# Substitutions in a nanobody against a ketosteroid isomerase-like protein

The target is a ketosteroid isomerase-like protein from Alphaproteobacteria.

Target sequence: MTGKELAEAVFGRVDAMKPEAFAELLTEDGSFTFGNFPAAVGREAAAQAVSDFFAGIDGISHDIQDVWESGDTVIVKLGVTYDRKDGQSITLPCANIWTCRDGKIADYRIYMDVNPVFA

Starting nanobody, numbered sequentially along the chain: QVQLVESGGGSVQAGGSLRLSCAASGQTSSIYAMGWFRQAPGKEREGVAALVIGFRYAYYADSVKGRFTVSLDNAKNTVYLQMNSLKPEDTALYYCAAETEVIPRKLEPENYDYWGQGTQVTVSA

Backbone model:
């Protein structure tokens, strides 16, 4: 599975707002880190963190702009559109950096300023 | 390690309002969730409200929805519980709690490792 195919699988599941389906793409012990927030370790914790985030929005859509691979590392440049609880939508720049192991993501990191989503 | 100090408790007549404060100190950047719990005499400690800090999303017990609001002051590392339309059955010792790991069911006290000493709220009929 290429880094682009993996990114399409990840964001297809996230955009469908399916936290458990997203977490299946992580290794059993995989970590999920959203910006400066505490890491969620393991599939159950990652699904819970994603579910907690989804509770604060009405929808999400990822525009994959570029994908780079280097060894086990995948880097994804994104535009992410959030449907806010106030009825407005906002598109923000985002990067993801993943370290992969055995065809799964062992370390999932999100880099963005998410504050405008909740302003 | 995380330390929590509650304040703002007191006595009020039914229908009144109080605002509780929970000041966090220590390794506050590691906090995932903060919650408010209460214990009336002879009862088990129960969840009242909780906030996932980074996502600013709040969970409420059914008995307080629409009356209580939790909020965060990032600059002061302080979580507030605004309690409006208070009832005598809200009388309890109110505790602040914090957790550094991602947890399910945010209103379950067993999911929290860090606790304050509590502040008394008394609502007279």
């Amino acid at each position: 599975m290429t880094g682009k195919e993996l990114a399409e699988a990840v964001f297809g599941r996230v955009d469908a707002m399916k936290p458990e389906a997203f977490a299946e793409l992580l290794t059993e012990d995989g970590s999920f880190t959203f910006g400066n927030f505490p890491a969620a370790v393991g599939r159950e914790a990652a699904a819970q963190a994603v579910s907690d985030f989804f509770a604060g929005i009405d929808g999400i859509s990822h525009d994959i702009q570029d994908v780079w691979e280097s060894g086990d590392t995948v880097i994804v440049k994104l535009g992410v559109t959030y449907d806010r609880k106030d009825g407005q939508s906002i598109t923000l720049p985002c990067a993801n950096i993943w370290t992969c192991r055995d065809g799964k993501i062992a370390d999932y990191r999100i880099y963005m300023d998410v504050n405008p989503v909740f302003a | 390690q995380v330390q929590l100090v509650e304040s703002g408790g007191g006595s009020v007549q039914a229908g009144g309002s109080l605002r509780l404060s929970c000041a966090a100190s220590g390794q506050t950047s590691s906090i995932y969730a903060m919650g408010w719990f209460r214990q009336a005499p002879g009862k088990e400690r129960e969840g009242v409200a909780a906030l996932v800090i980074g996502f600013r999303y709040a969970y409420y017990a059914d008995s307080v929805k629409g009356r209580f609001t939790v909020s965060l002051d990032n600059a002061k590392n302080t979580v507030y519980l605004q309690m409006n339309s208070l009832k005598p059955e809200d009388t309890a010792l109110y505790y602040c709690a914090a957790e550094t790991e991602v947890i399910p069911r945010k209103l379950e006290p067993e999911n929290y490792d860090y606790w304050g000493q509590g502040t008394q709220v008394t609502v007279s009929a």

Nothing here is measured: every structure and every effect on binding is a model's prediction.

## Step 1: F55S

Placed in the reference (the best design so far), F55S is predicted to be very unfavorable to binding. Phe55, in CDR2, nestles against the target's Phe34, Phe37, Asp52, Phe53 and Phe118. With serine, the model cannot place the binder reliably. A small polar side chain probably leaves this aromatic patch unfilled.

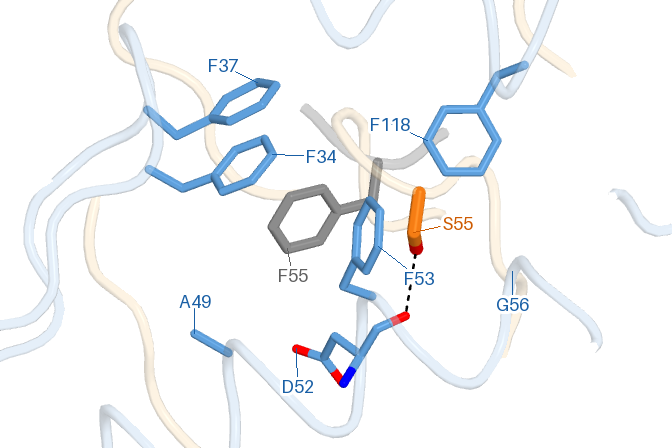
F55S beside target Phe34, Phe37, Phe53 and Phe118, with the old side chain gray, the new one orange and target residues blue. Dashes in these pictures mark polar contacts in a single prediction; the text follows the consensus of the predictions, so the two can differ.

## Step 2: I31T

With I31T introduced, predicted affinity holds about steady. Isoleucine and threonine alike only graze the target's loop residue Pro38, so polarity at this CDR1 position seems to matter little. The reference stays.

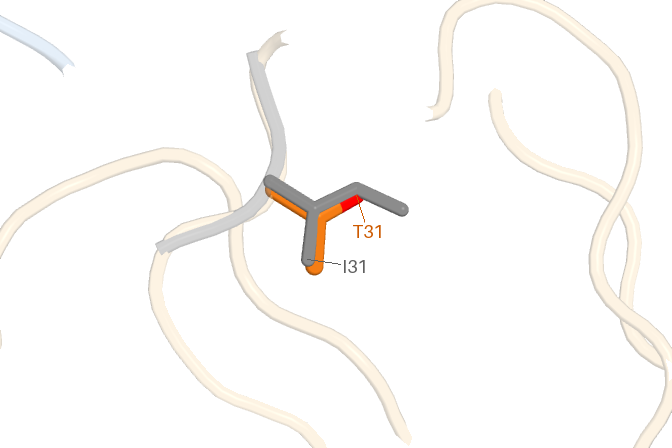
I31T, with no target residue close enough to draw.

## Step 3: Y32K

The Y32K variant is computed to bind far more weakly than the reference. Tyr32, in CDR1, hydrogen-bonds to Asp52 on a target helix, whereas the lysine variant has no dependable pose. Lysine could in principle pair with aspartate, but charge apparently cannot replace a hydroxyl held on a rigid ring.

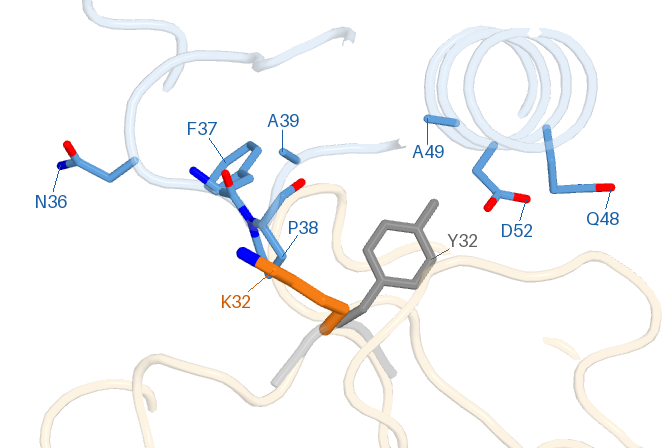
Y32K laid onto the earlier design's pose, near target Pro38, Gln48 and Asp52.

## Step 4: K106R

K106R appears highly detrimental to predicted binding. Lys106, in CDR3, forms a salt bridge with the same target Asp52. Arginine keeps the charge, yet the binder's placement becomes uncertain. Its broad, flat guanidinium group may not fit where lysine's compact amino group does.

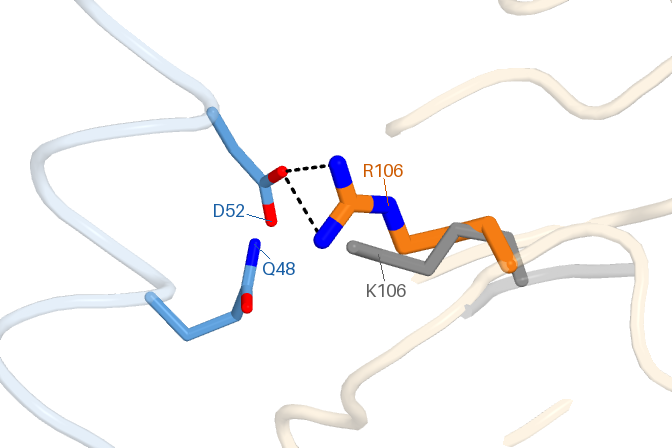
K106R beside target Gln48 and Asp52.

## Step 5: S29A

Introducing S29A leaves predicted affinity essentially unchanged. This CDR1 position merely brushes the target's Pro38 before and after, suggesting that the serine hydroxyl contributes little. The reference keeps serine.

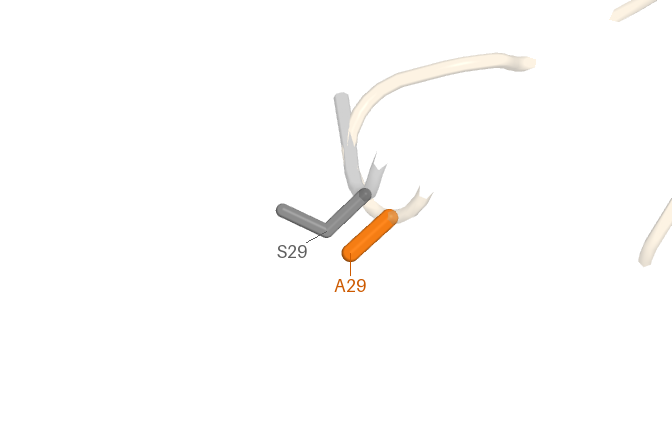
S29A, with no target residue within drawing range.

## Step 6: F55G

Modelled binding of the F55G variant is much weaker than that of the reference. Glycine removes the binder's ring from the target's phenylalanine cluster, and no reliable pose remains. As with serine, the likely cause is lost nonpolar surface.

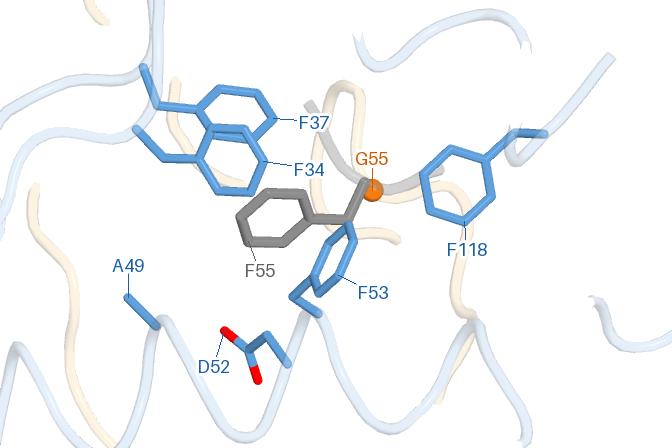
F55G facing target Phe34, Phe37, Phe53 and Phe118.

## Step 7: K106F

In the reference, K106F is predicted to harm binding severely. Phenylalanine cannot form the salt bridge to the target's Asp52, and the model settles on no convincing complex. Taken with the arginine result, this suggests that both lysine's charge and its shape matter.

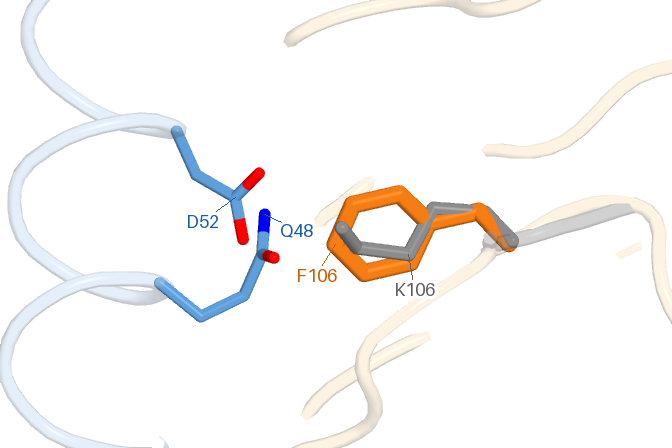
K106F laid onto the earlier design's pose, near target Gln48 and Asp52.

## Step 8: I103V

With I103V, predicted affinity rises, and this variant becomes the reference. Valine is one methylene group smaller than isoleucine, and both barely reach the target's Gln48 from CDR3. The contacts do not explain the gain.

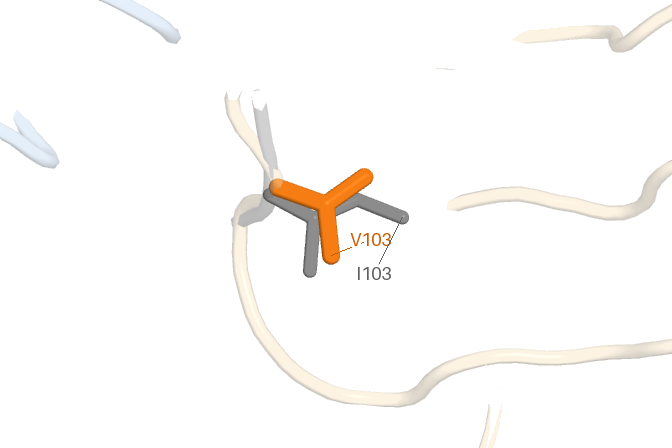
I103V, with no target residue near enough to show.

## Step 9: Y57V

The Y57V variant is expected to bind far more strongly than the reference, and replaces it. Tyr57, in CDR2, lies against the target's helical Ala55 and Gly56, while valine touches only Ala55. Alanine and glycine offer little for a large ring to grip, so a compact side chain may sit there more comfortably despite making less contact.

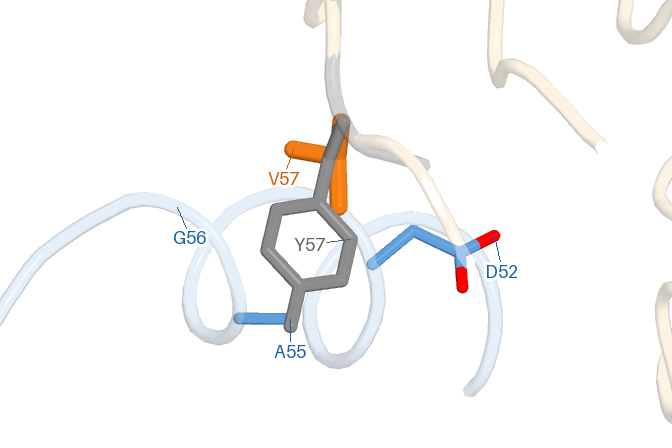
Y57V beside target Asp52, Ala55 and Gly56.

## Step 10: Y32V

Y32V looks strongly unfavorable to computed binding. Valine cannot reproduce the hydrogen bond from the binder's Tyr32 to the target's Asp52, and the pose becomes unreliable. Neither a charged chain nor a short nonpolar one seems able to stand in for tyrosine.

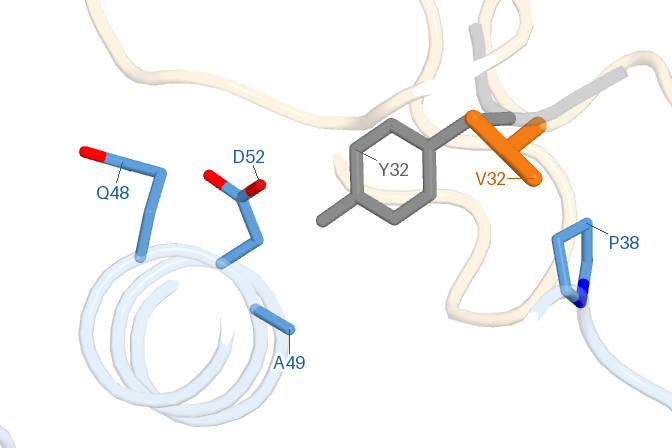
Y32V laid onto the earlier design's pose, near target Pro38, Gln48 and Asp52.

## Step 11: R56A

Once R56A is introduced, predicted affinity falls sharply. Arg56, in CDR2, hydrogen-bonds to the target's Asn115 and rests against Phe118. Alanine makes no lasting contact with the target, presumably because it is too short to reach this helix.

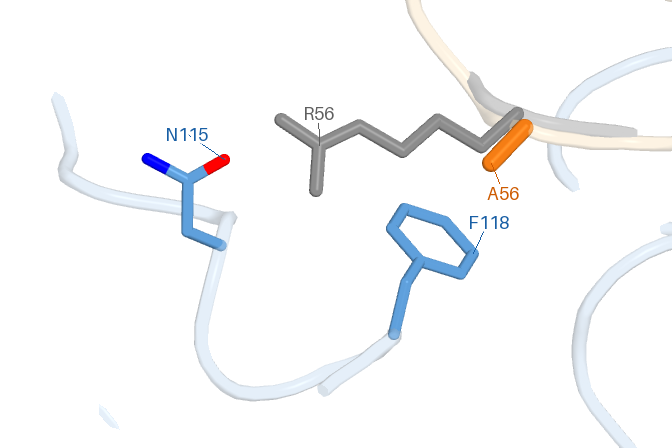
R56A with target Asn115 and Phe118.

## Step 12: P104K

The P104K variant has stronger predicted binding than the reference and is carried forward. Pro104, in CDR3, only skims the target's Gln48, whereas lysine lies against it. The longer, flexible chain may account for the gain, which comes even though the binder's Val102 loses contact with target Ala49.

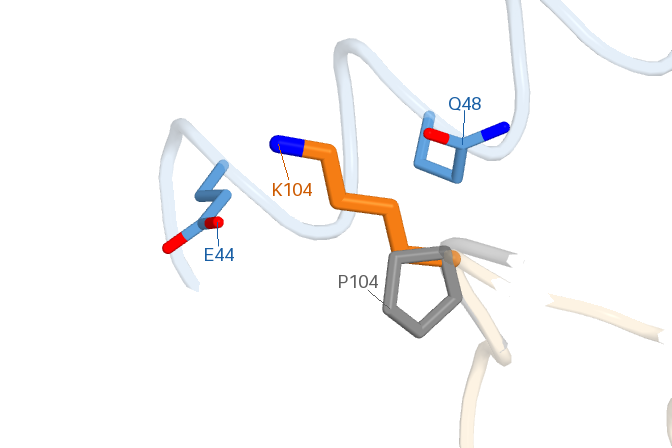
P104K beside target Glu44 and Gln48.

## Step 13: F55L

According to the model, F55L is very unfavorable to binding. The binder's Phe55 now contacts target Phe34, Phe37, Ala49, Asp52 and Phe53. Leucine loses Phe34 and Ala49 but picks up Phe118, while the binder's Val102 regains Ala49. Hydrophobicity alone seems insufficient, perhaps because a flat ring fits the target's aromatic residues better.

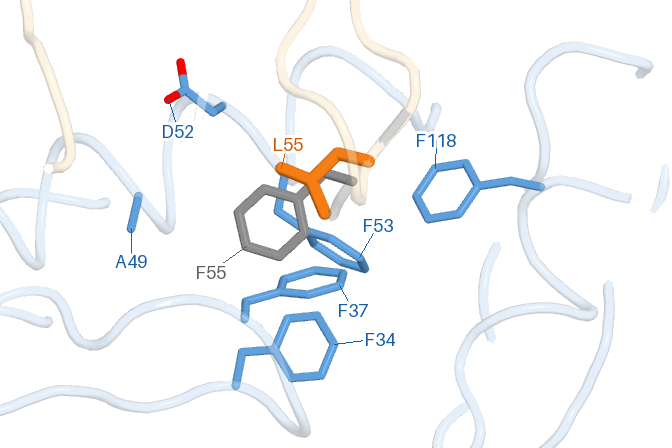
F55L among target Phe34, Phe37, Ala49, Phe53 and Phe118.

## Step 14: F55Y

With F55Y in place, computed affinity stays about level. Tyrosine preserves the six-membered ring and touches the same target residues as phenylalanine. Its hydroxyl appears tolerated without adding anything, and the reference retains Phe55.

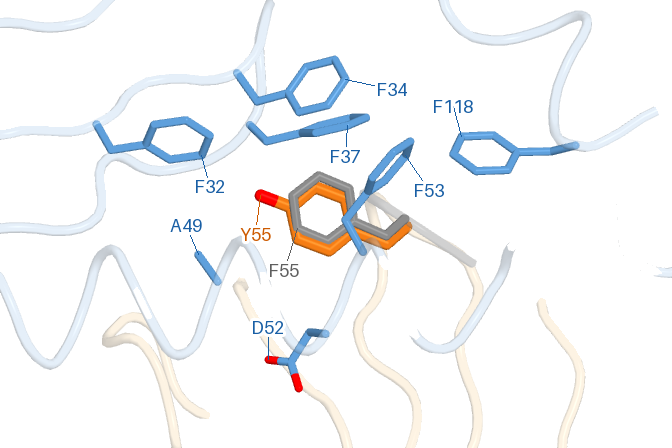
F55Y among target Phe32, Phe34, Phe37, Phe53 and Phe118.

## Step 15: G54N

Predicted binding of the G54N variant is weaker than that of the reference. Gly54, in CDR2, lightly touches the target's Phe37 and Phe118. Asparagine presses against Phe37, and the neighboring binder Phe55 trades target Ala49 for Phe118. The added side chain may nudge that ring out of its preferred position.

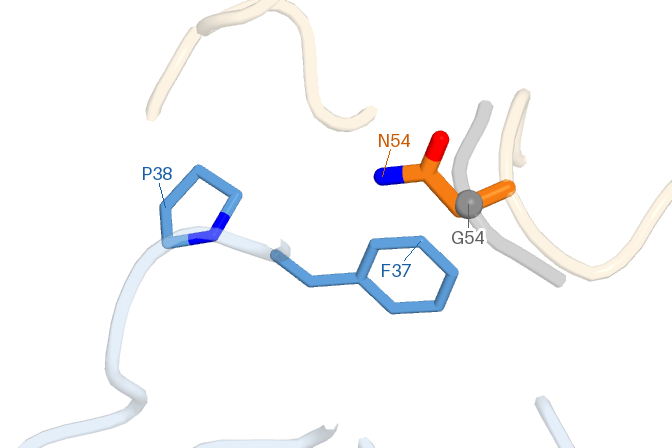
G54N beside target Phe37 and Pro38.

## Step 16: V103G

V103G appears unfavorable to predicted binding. The binder's Val103 grazes target Gln48 and Asp52, and glycine grazes only Gln48. Elsewhere on the binder, Arg56 recovers a hydrogen bond to target Asn115 and Lys104 meets target Glu44, but Phe55 loses target Ala49. Glycine may loosen CDR3, with valine offering support at less bulk than isoleucine.

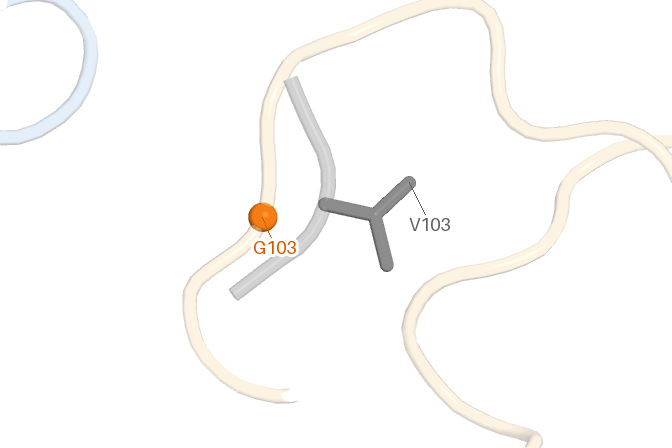
V103G, with no target residue close enough to appear.

## Step 17: F55W

With F55W, modelled affinity falls. Tryptophan keeps the contacts with target Phe34, Phe37, Asp52 and Phe53 but loses Ala49. The penalty is milder than for leucine, which suggests that the patch favors aromatic side chains but accommodates a single ring best.

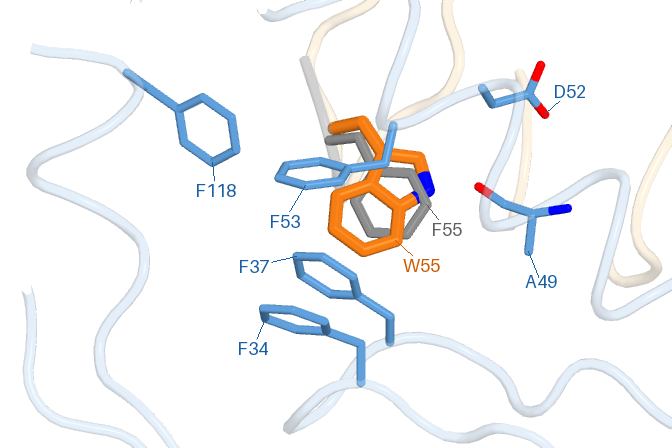
F55W among target Phe34, Phe37, Ala49 and Phe53.

## Step 18: V57R

The V57R variant is predicted to bind far more weakly than the reference. Arginine touches the target's Ala55 just as valine does, but the binder's Phe55 loses target Ala49. Like tyrosine, arginine may be too large for this spot.

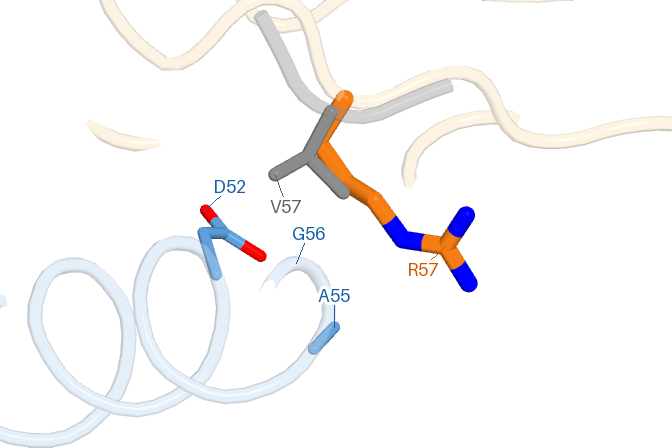
V57R beside target Asp52, Ala55 and Gly56.

## The resulting design

The best design carries I103V+Y57V+P104K. It is predicted to bind far better than the starting nanobody, and its interface is modelled with confidence.

Final sequence: QVQLVESGGGSVQAGGSLRLSCAASGQTSSIYAMGWFRQAPGKEREGVAALVIGFRVAYYADSVKGRFTVSLDNAKNTVYLQMNSLKPEDTALYYCAAETEVVKRKLEPENYDYWGQGTQVTVSA

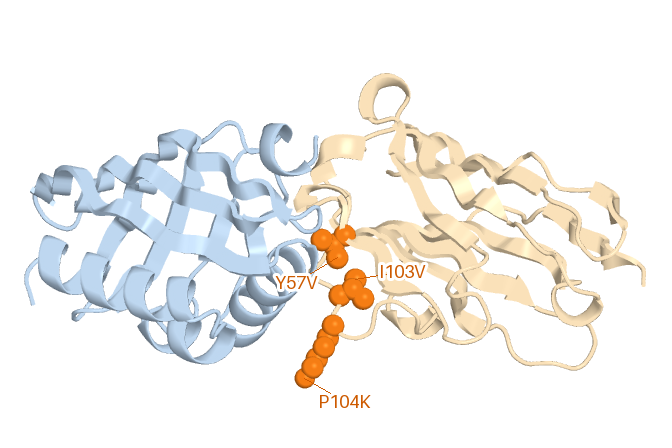
The final complex, with the target pale blue, the binder pale orange and the side chains that differ from the start shown as orange spheres.

## What this target wants from a binder

The predictions favor a single aromatic ring, phenylalanine or tyrosine, at binder position 55, set against the target's Phe34, Phe37 and Phe53. Small residues and leucine are very costly there, and tryptophan less so. On either side, they favor Gly54 over asparagine, and Arg56, which reaches target Phe118, over alanine.

The polar center is the target's Asp52, which takes hydrogen bonds from the binder's Tyr32 and Tyr59 and a salt bridge from Lys106. The predictions favor keeping Tyr32 and Lys106, with even arginine a poor replacement for the lysine. The binder's Tyr59, Val52 (against target Asp52) and Val102 (against target Ala40, Ala45 and Gln48) also form part of the interface but are untested.

The predicted gains lie around this core: compact valines at binder positions 57 and 103, and Lys104 against target Gln48. Bulky residues at 57 and glycine at 103 are disfavored, while the substitutions tried at 29 and 31 make little difference.